Client: The target is a DUF3168 domain-containing protein: MAGIKYDTGGSAVMTKAIDELINRFPGWTEEEEVVFSFISDDSGVAWYPVSGAVIEREKKTIVGEVRQTCQYPFYVLYRTASTSEHLRINVKEKLDKLGEWLERQEITVSRQNYKLDRYPEIGGRKINSIRRTTPSYNANNYDDGICDWVVYITVQYENNYFE

The starting binder is: GDGDGVGGLSDEELERLRDEAARIFVELHNLSKFILQVPAYQSRSNIEANIQALEEFIRDYIPVSPEYEEDARELIAALRALLQ

Folding the sequences together gives this model.
Amino acid sequence: MAGIKYDTGGSAVMTKAIDELINRFPGWTEEEEVVFSFISDDSGVAWYPVSGAVIEREKKTIVGEVRQTCQYPFYVLYRTASTSEHLRINVKEKLDKLGEWLERQEITVSRQNYKLDRYPEIGGRKINSIRRTTPSYNANNYDDGICDWVVYITVQYENNYFE
Amino acid sequence: GDGDGVGGLSDEELERLRDEAARIFVELHNLSKFILQVPAYQSRSNIEANIQALEEFIRDYIPVSPEYEEDARELIAALRALLQ
């Protein structure tokens, strides 16, 4: 019997909510749309779930409420042709700012300040935090000058309901 | 419940250890899945460190939370396959 349990109803609503949230990052240009679970051979931005909506802790209250603390880990992949140090630094900086913004830190993009004011409510689930589990990192370099950059991010949320 | 760390674990200490095991294993499980999906994190040193963390989890926590053993060993096997 497996010990890992899932918020199965939450996986679909989290996927939709994260897709919408990531695409609201003010640091994307008009050419940078984050695509779910797909990236072309030479360029793009994508995001991928890792393990789905995992239940970290579950407790029942004396009044019959179920209280779950859950994690939804994912990563963002930025693929680009990068033939110079300047371009690689720019991609890394963009992913670092994405992480900072998701963590609700103030960021500066094009001399303007932005902050994610609150997390969306997601199908009756309240996000406690979004945090980088690892910093942005050069994940792959390919022969034709294409490279991949990755940031690994975990959403922690509460799922509380009555049975 | 109070524990002194060696022998004589109260029900409260056991429950804290089980909650701790769940938290630790969820993070190890998620990190292992991430490593398996992302080649740049599949260096020998990262894979070996993650396998060691899973082996330490088995040693330290399976006695109180045996439900995680099968999943932990499957993750170790998948990570070892990357070293082949």

Consultant: Every structure and outcome here comes from computational prediction, not from measurement.

Client: What does N30Y do to the binder?

Consultant: Predicted binding is greatly reduced. Binder Asn30 hydrogen-bonds to target Ser51, Gln71 and Tyr152 and rests against Pro73. The tyrosine variant cannot be placed reliably, perhaps because the ring is too bulky for this polar site. Asn30 stays.

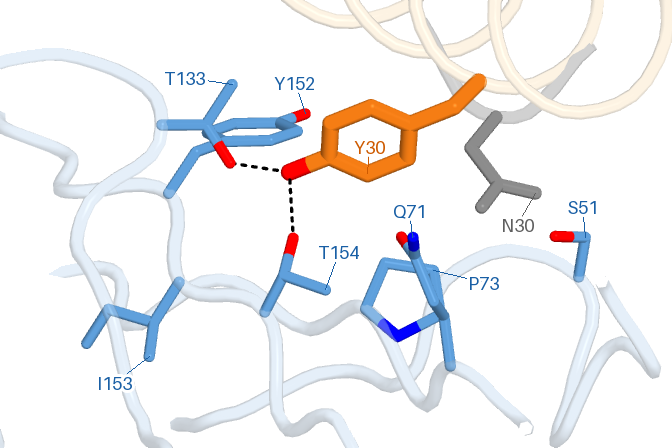
N30Y near target Ser51, Gln71, Pro73 and Tyr152, with the old side chain gray, the new one orange and target residues blue. Here and below, any dashes link polar atoms that lie close in one sampled model; the discussion ignores those that don't recur across predictions.

Client: And V38S?

Consultant: Computed binding goes down, so valine stays. In the binder's loop, Val38 lies against target Tyr75, which serine only grazes. The lost nonpolar contact probably outweighs a hydrogen bond gained elsewhere.

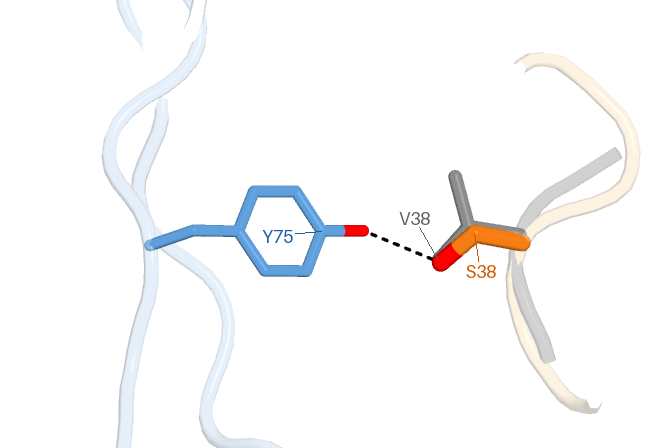
V38S beside target Tyr75, with the old binder laid onto the new pose.

Client: What about L31N, F34Y and E67D together?

Consultant: Predicted binding is essentially unchanged, and none is kept. Binder Asn31 hydrogen-bonds to target Tyr152 where leucine packed, and binder Asp67 makes a backbone hydrogen bond with target Gly3. The new tyrosine retains target Val50, Tyr75 and Tyr152 but loses Val150. Gains and losses may cancel.

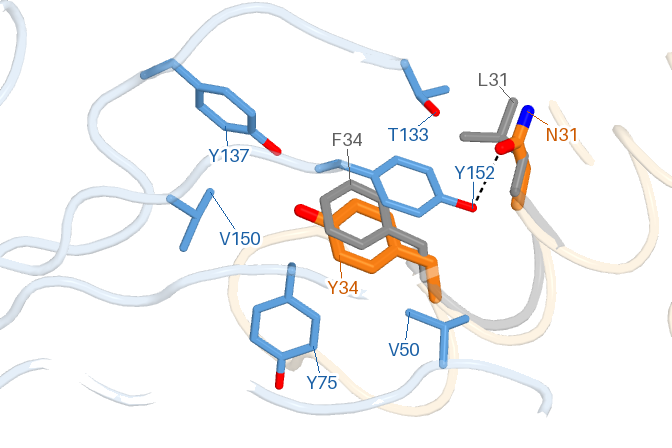
F34Y and L31N among target Val50, Tyr75, Val150 and Tyr152.

Client: How does E27D fare?

Consultant: Computed binding holds about level. The shorter acid trades a salt bridge with target Arg131 for a hydrogen bond to Gln71, suggesting that the bridge is replaceable. The working design keeps Glu27.

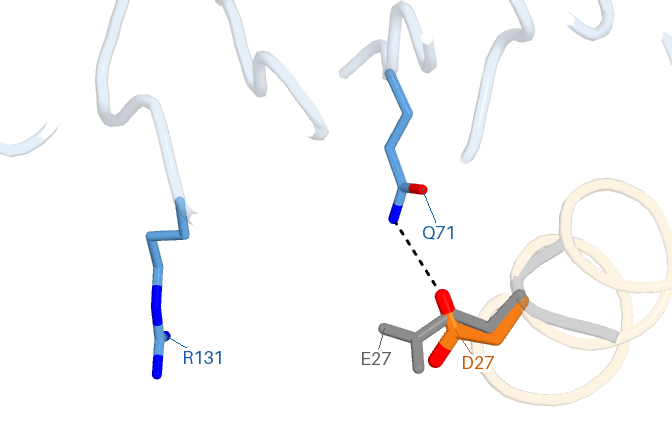
E27D with target Gln71 and Arg131.

Client: What happens with L31F?

Consultant: It brings a predicted gain. Leu31, on the binder's first helix, touches target Tyr152, while phenylalanine also reaches Thr134. The broad ring plausibly covers this surface better. L31F enters the working design.

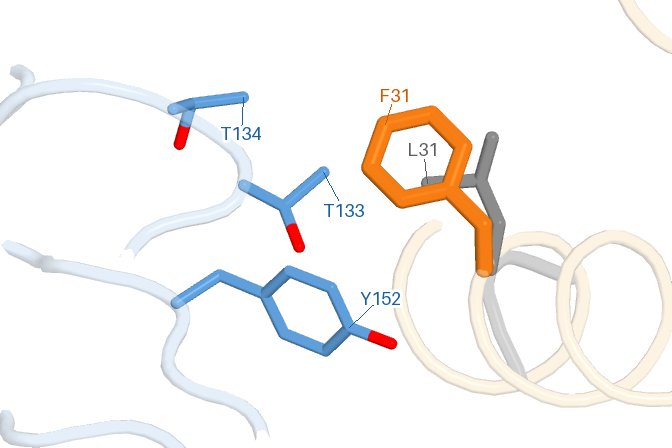
L31F against target Thr133, Thr134 and Tyr152.

Client: And F31E at that position?

Consultant: Predicted binding is reduced. Glutamate loses target Thr134 and hardly meets Tyr152, and a charged group is probably a poor substitute for the ring. The salt bridge from binder Glu27 to target Arg131 also disappears. The binder keeps Phe31.

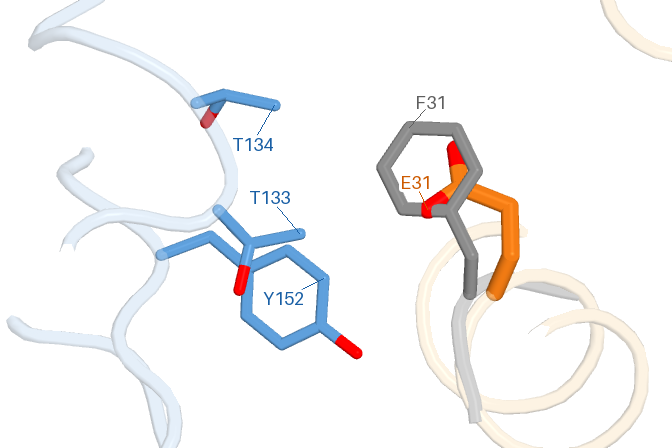
F31E beside target Thr133, Thr134 and Tyr152.

Client: What of the variant with D19N, E27D and D71H?

Consultant: That is a predicted loss, and all are dropped. Binder positions 19 and 27 give up salt bridges to target Lys59 and Arg131, instead touching Arg57 and hydrogen-bonding to Gln71, respectively. Binder His71 settles against target Ile4. Losing the charge pairs may matter, but E27D alone was neutral and no single mutation can be blamed.

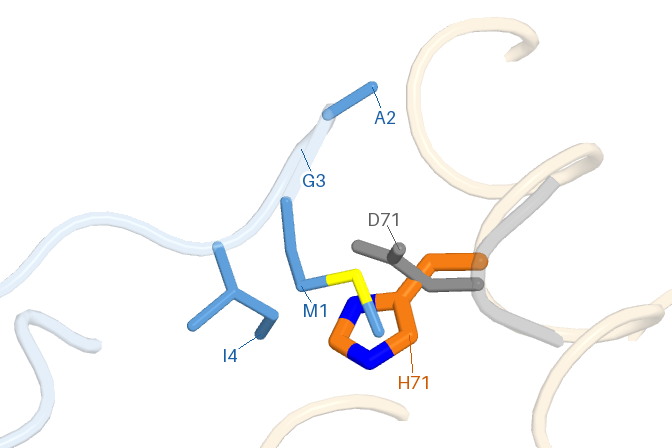
D71H near target Met1, Ala2, Gly3 and Ile4.

Client: How about E15Y, F31H and Y41V?

Consultant: Computed binding goes down, so the working design stands. Binder His31 keeps target Tyr152 but loses Thr134. Binder Tyr15 only brushes target Lys59, as glutamate did, and binder Val41 still meets target Tyr137. The smaller ring at 31 is a possible cause, though it is not isolated.

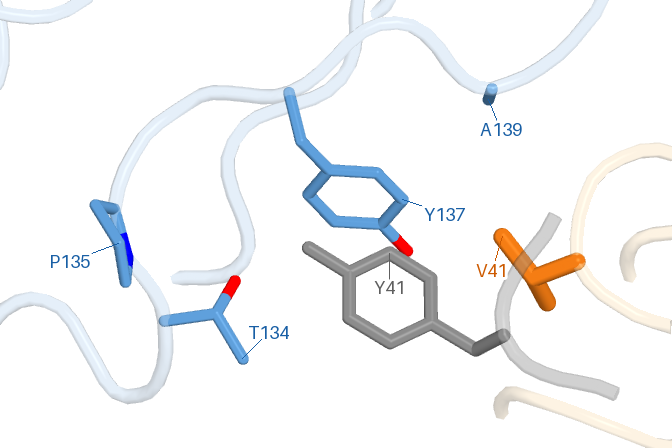
Y41V with target Thr134, Pro135, Tyr137 and Ala139.

Client: What does H29F do?

Consultant: Predicted binding is improved. His29, on the binder's first helix, leans on target Ile4; phenylalanine keeps that contact and adds Ser51. A more hydrophobic ring likely suits the neighbouring isoleucine. H29F is carried forward.

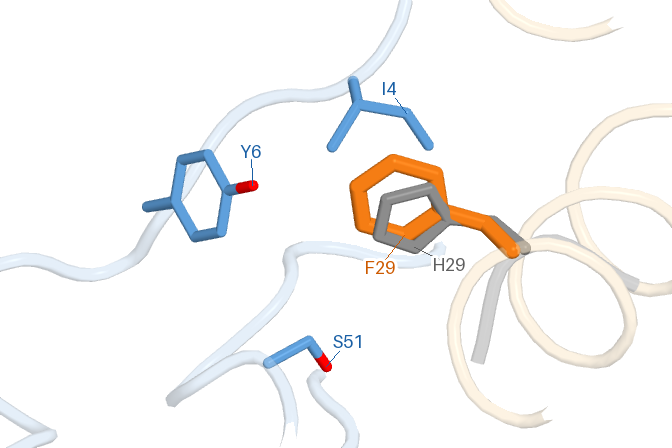
H29F near target Ile4, Tyr6 and Ser51.

Client: And N30E?

Consultant: The predicted loss is large. Glutamate still touches target Gln71 and Pro73, but the hydrogen bonds to Ser51 and Gln71 vanish. Taken with N30Y, this suggests the site needs a compact amide that can both donate and accept hydrogen bonds. Binder Asn30 remains.

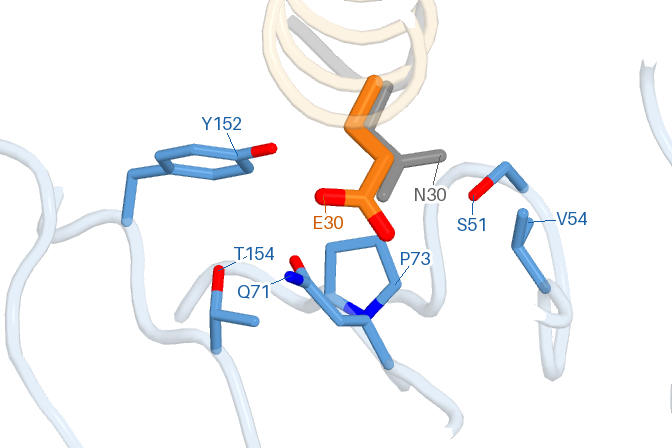
N30E among target Ser51, Gln71 and Pro73.

Client: What comes of Y41R?

Consultant: Computed binding goes up, and the mutation is kept. The binder's loop tyrosine lay against target Tyr137, Ala139 and Val150, whereas arginine makes a backbone-to-backbone hydrogen bond with Ala139. Binder Asp19 also gains a salt bridge to target Arg57. Neither new bond uses the introduced side chain, so the cause may be a shift in pose.

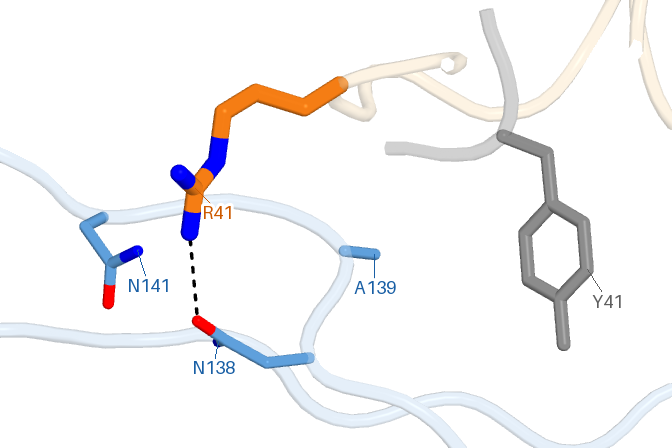
Y41R near target Asn138, Ala139 and Asn141, with the old binder laid onto the new pose.

Client: What about V38T, A40F and R41Y together?

Consultant: They give a predicted gain, and all join the working design. Binder Ala40 scarcely reached the target, while phenylalanine spreads over target Tyr75, Ala139 and Val150. Binder Thr38 keeps valine's contact with target Tyr75, and the restored Tyr41 trades the backbone bond for packing against target Tyr137. Added hydrophobic coverage is a plausible reason, but the credit belongs to the set.

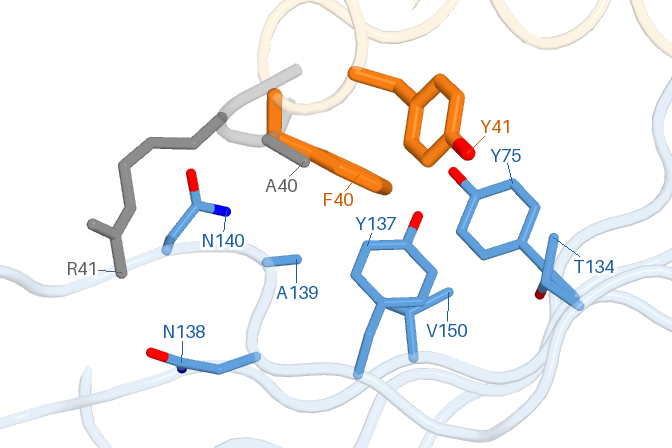
A40F and R41Y with target Tyr75, Tyr137, Ala139 and Val150.

Client: How does F31I do?

Consultant: Computed binding goes down sharply. Binder Phe31 now spans target Thr133, Thr134 and Tyr152, and isoleucine misses Thr134. Binder Gln37 and Thr38 also lose hold of target Val50 and Tyr75. Phenylalanine stays.

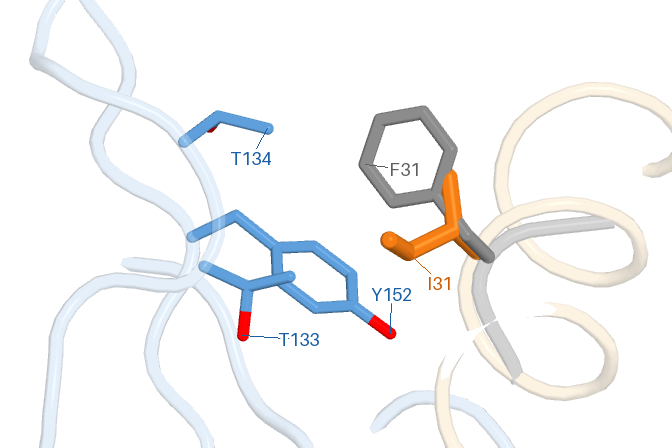
F31I beside target Thr133, Thr134 and Tyr152.

Client: And F31L?

Consultant: Predicted binding is reduced, though less severely, and leucine is not adopted. It loses the same contacts as isoleucine, so contacts do not explain the difference. Isoleucine's branching near the backbone may sit less comfortably in the helix.

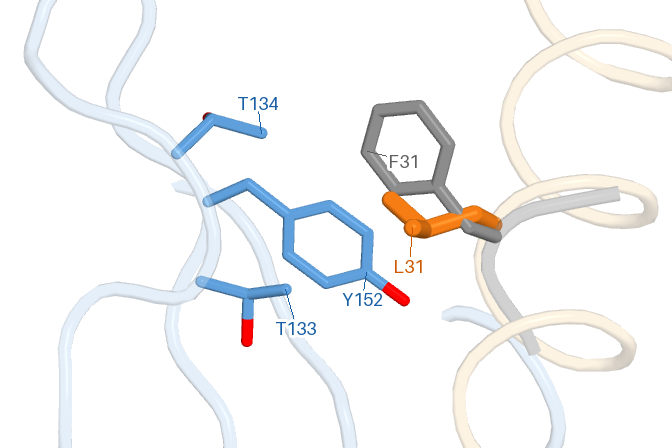
F31L beside target Thr133, Thr134 and Tyr152.

Client: What does F40V do?

Consultant: It produces a predicted loss. Valine touches target Ala139 and Asn140 but no longer reaches Tyr75 or Val150, and binder Gln37 and Thr38 lose their contacts too. This supports a role for the large ring, which is retained.

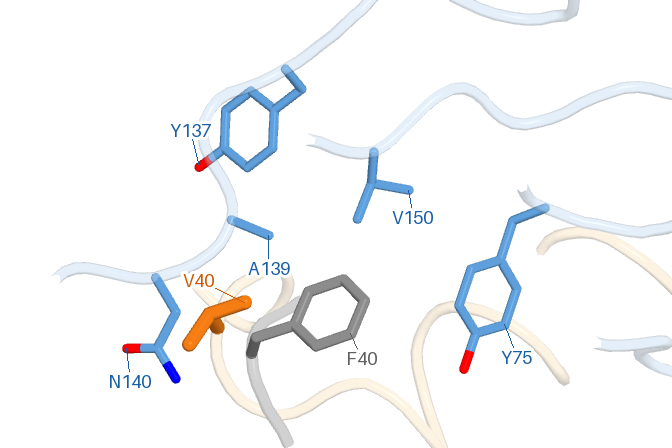
F40V among target Tyr75, Ala139, Asn140 and Val150.

Client: How about E15D?

Consultant: Predicted binding is about the same. The shorter aspartate loses the salt bridge to target Lys59 and finds no lasting partner, so that pair seems dispensable. The binder keeps Glu15.

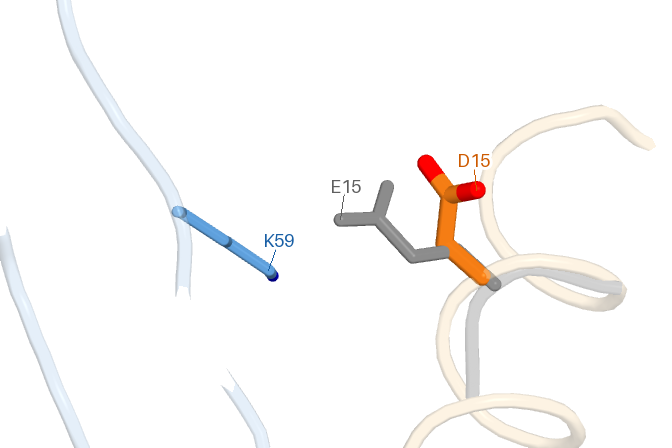
E15D with target Lys59.

Client: And E74Y?

Consultant: Computed binding hardly moves, and the mutation is left out. On the binder's third helix, either side chain rests against target Met1. Binder Asp71 loses a hydrogen bond to the backbone of target Ala2 without evident cost.

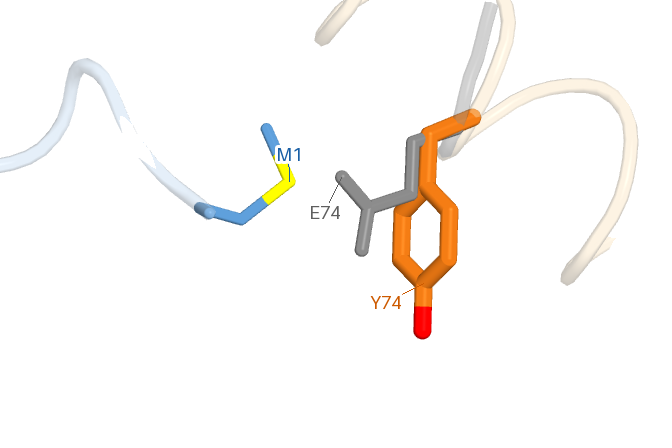
E74Y beside target Met1.

Client: What happens with E27Q?

Consultant: There is no clear predicted gain or loss. Both side chains merely skim target Gln71, so the charge appears to contribute little here. Binder Glu27 stays.

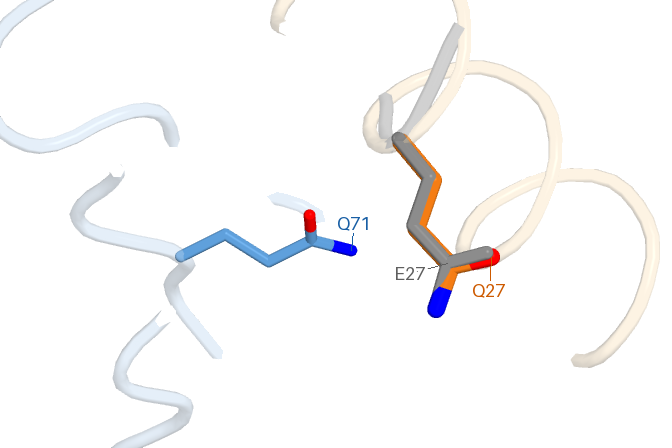
E27Q near target Gln71.

Client: Which design is best overall?

Consultant: The working design with H29F, L31F, V38T and A40F. Its predicted binding is greatly improved over the start, and its interface is confidently modelled: GDGDGVGGLSDEELERLRDEAARIFVELFNFSKFILQTPFYQSRSNIEANIQALEEFIRDYIPVSPEYEEDARELIAALRALLQ

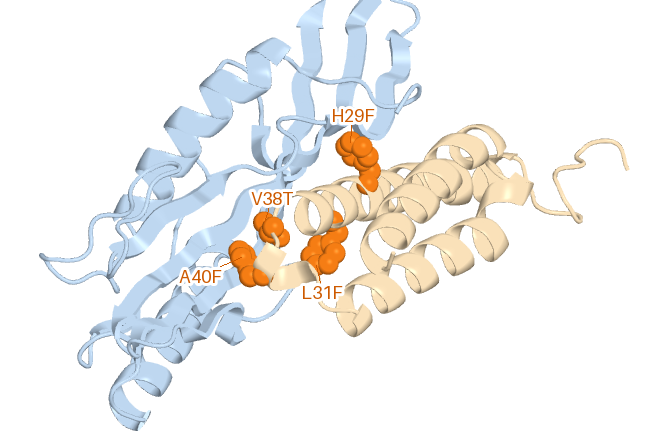
The final complex, with the target pale blue, the binder pale orange and side chains that differ from the start as orange spheres.

Client: So what does this target want from a binder?

Consultant: The predictions favor a small polar anchor surrounded by aromatic rings. The anchor is binder Asn30, hydrogen-bonded to target Ser51 and Gln71. Along the same helix, they favor phenylalanine at 29 against target Met1 and Ile4, and at 31 across target Thr133, Thr134 and Tyr152. Binder Phe34 covers target Val50, Tyr75 and Tyr152, though it was never changed alone.

In the binder's loop, they favor phenylalanine at 40 over target Tyr75, Ala139 and Val150, and a branched side chain at 38, valine or threonine, that reaches target Tyr75. Position 41 is less settled: arginine gives a predicted gain on its own, yet the best design has tyrosine. The binder's acids at 15, 27 and 74 tolerate the single mutations tried.

The predictions argue against a bulky or acidic residue at 30, glutamate or an aliphatic side chain at 31, especially isoleucine, and shrinking the loop's side chains to serine at 38 or valine at 40.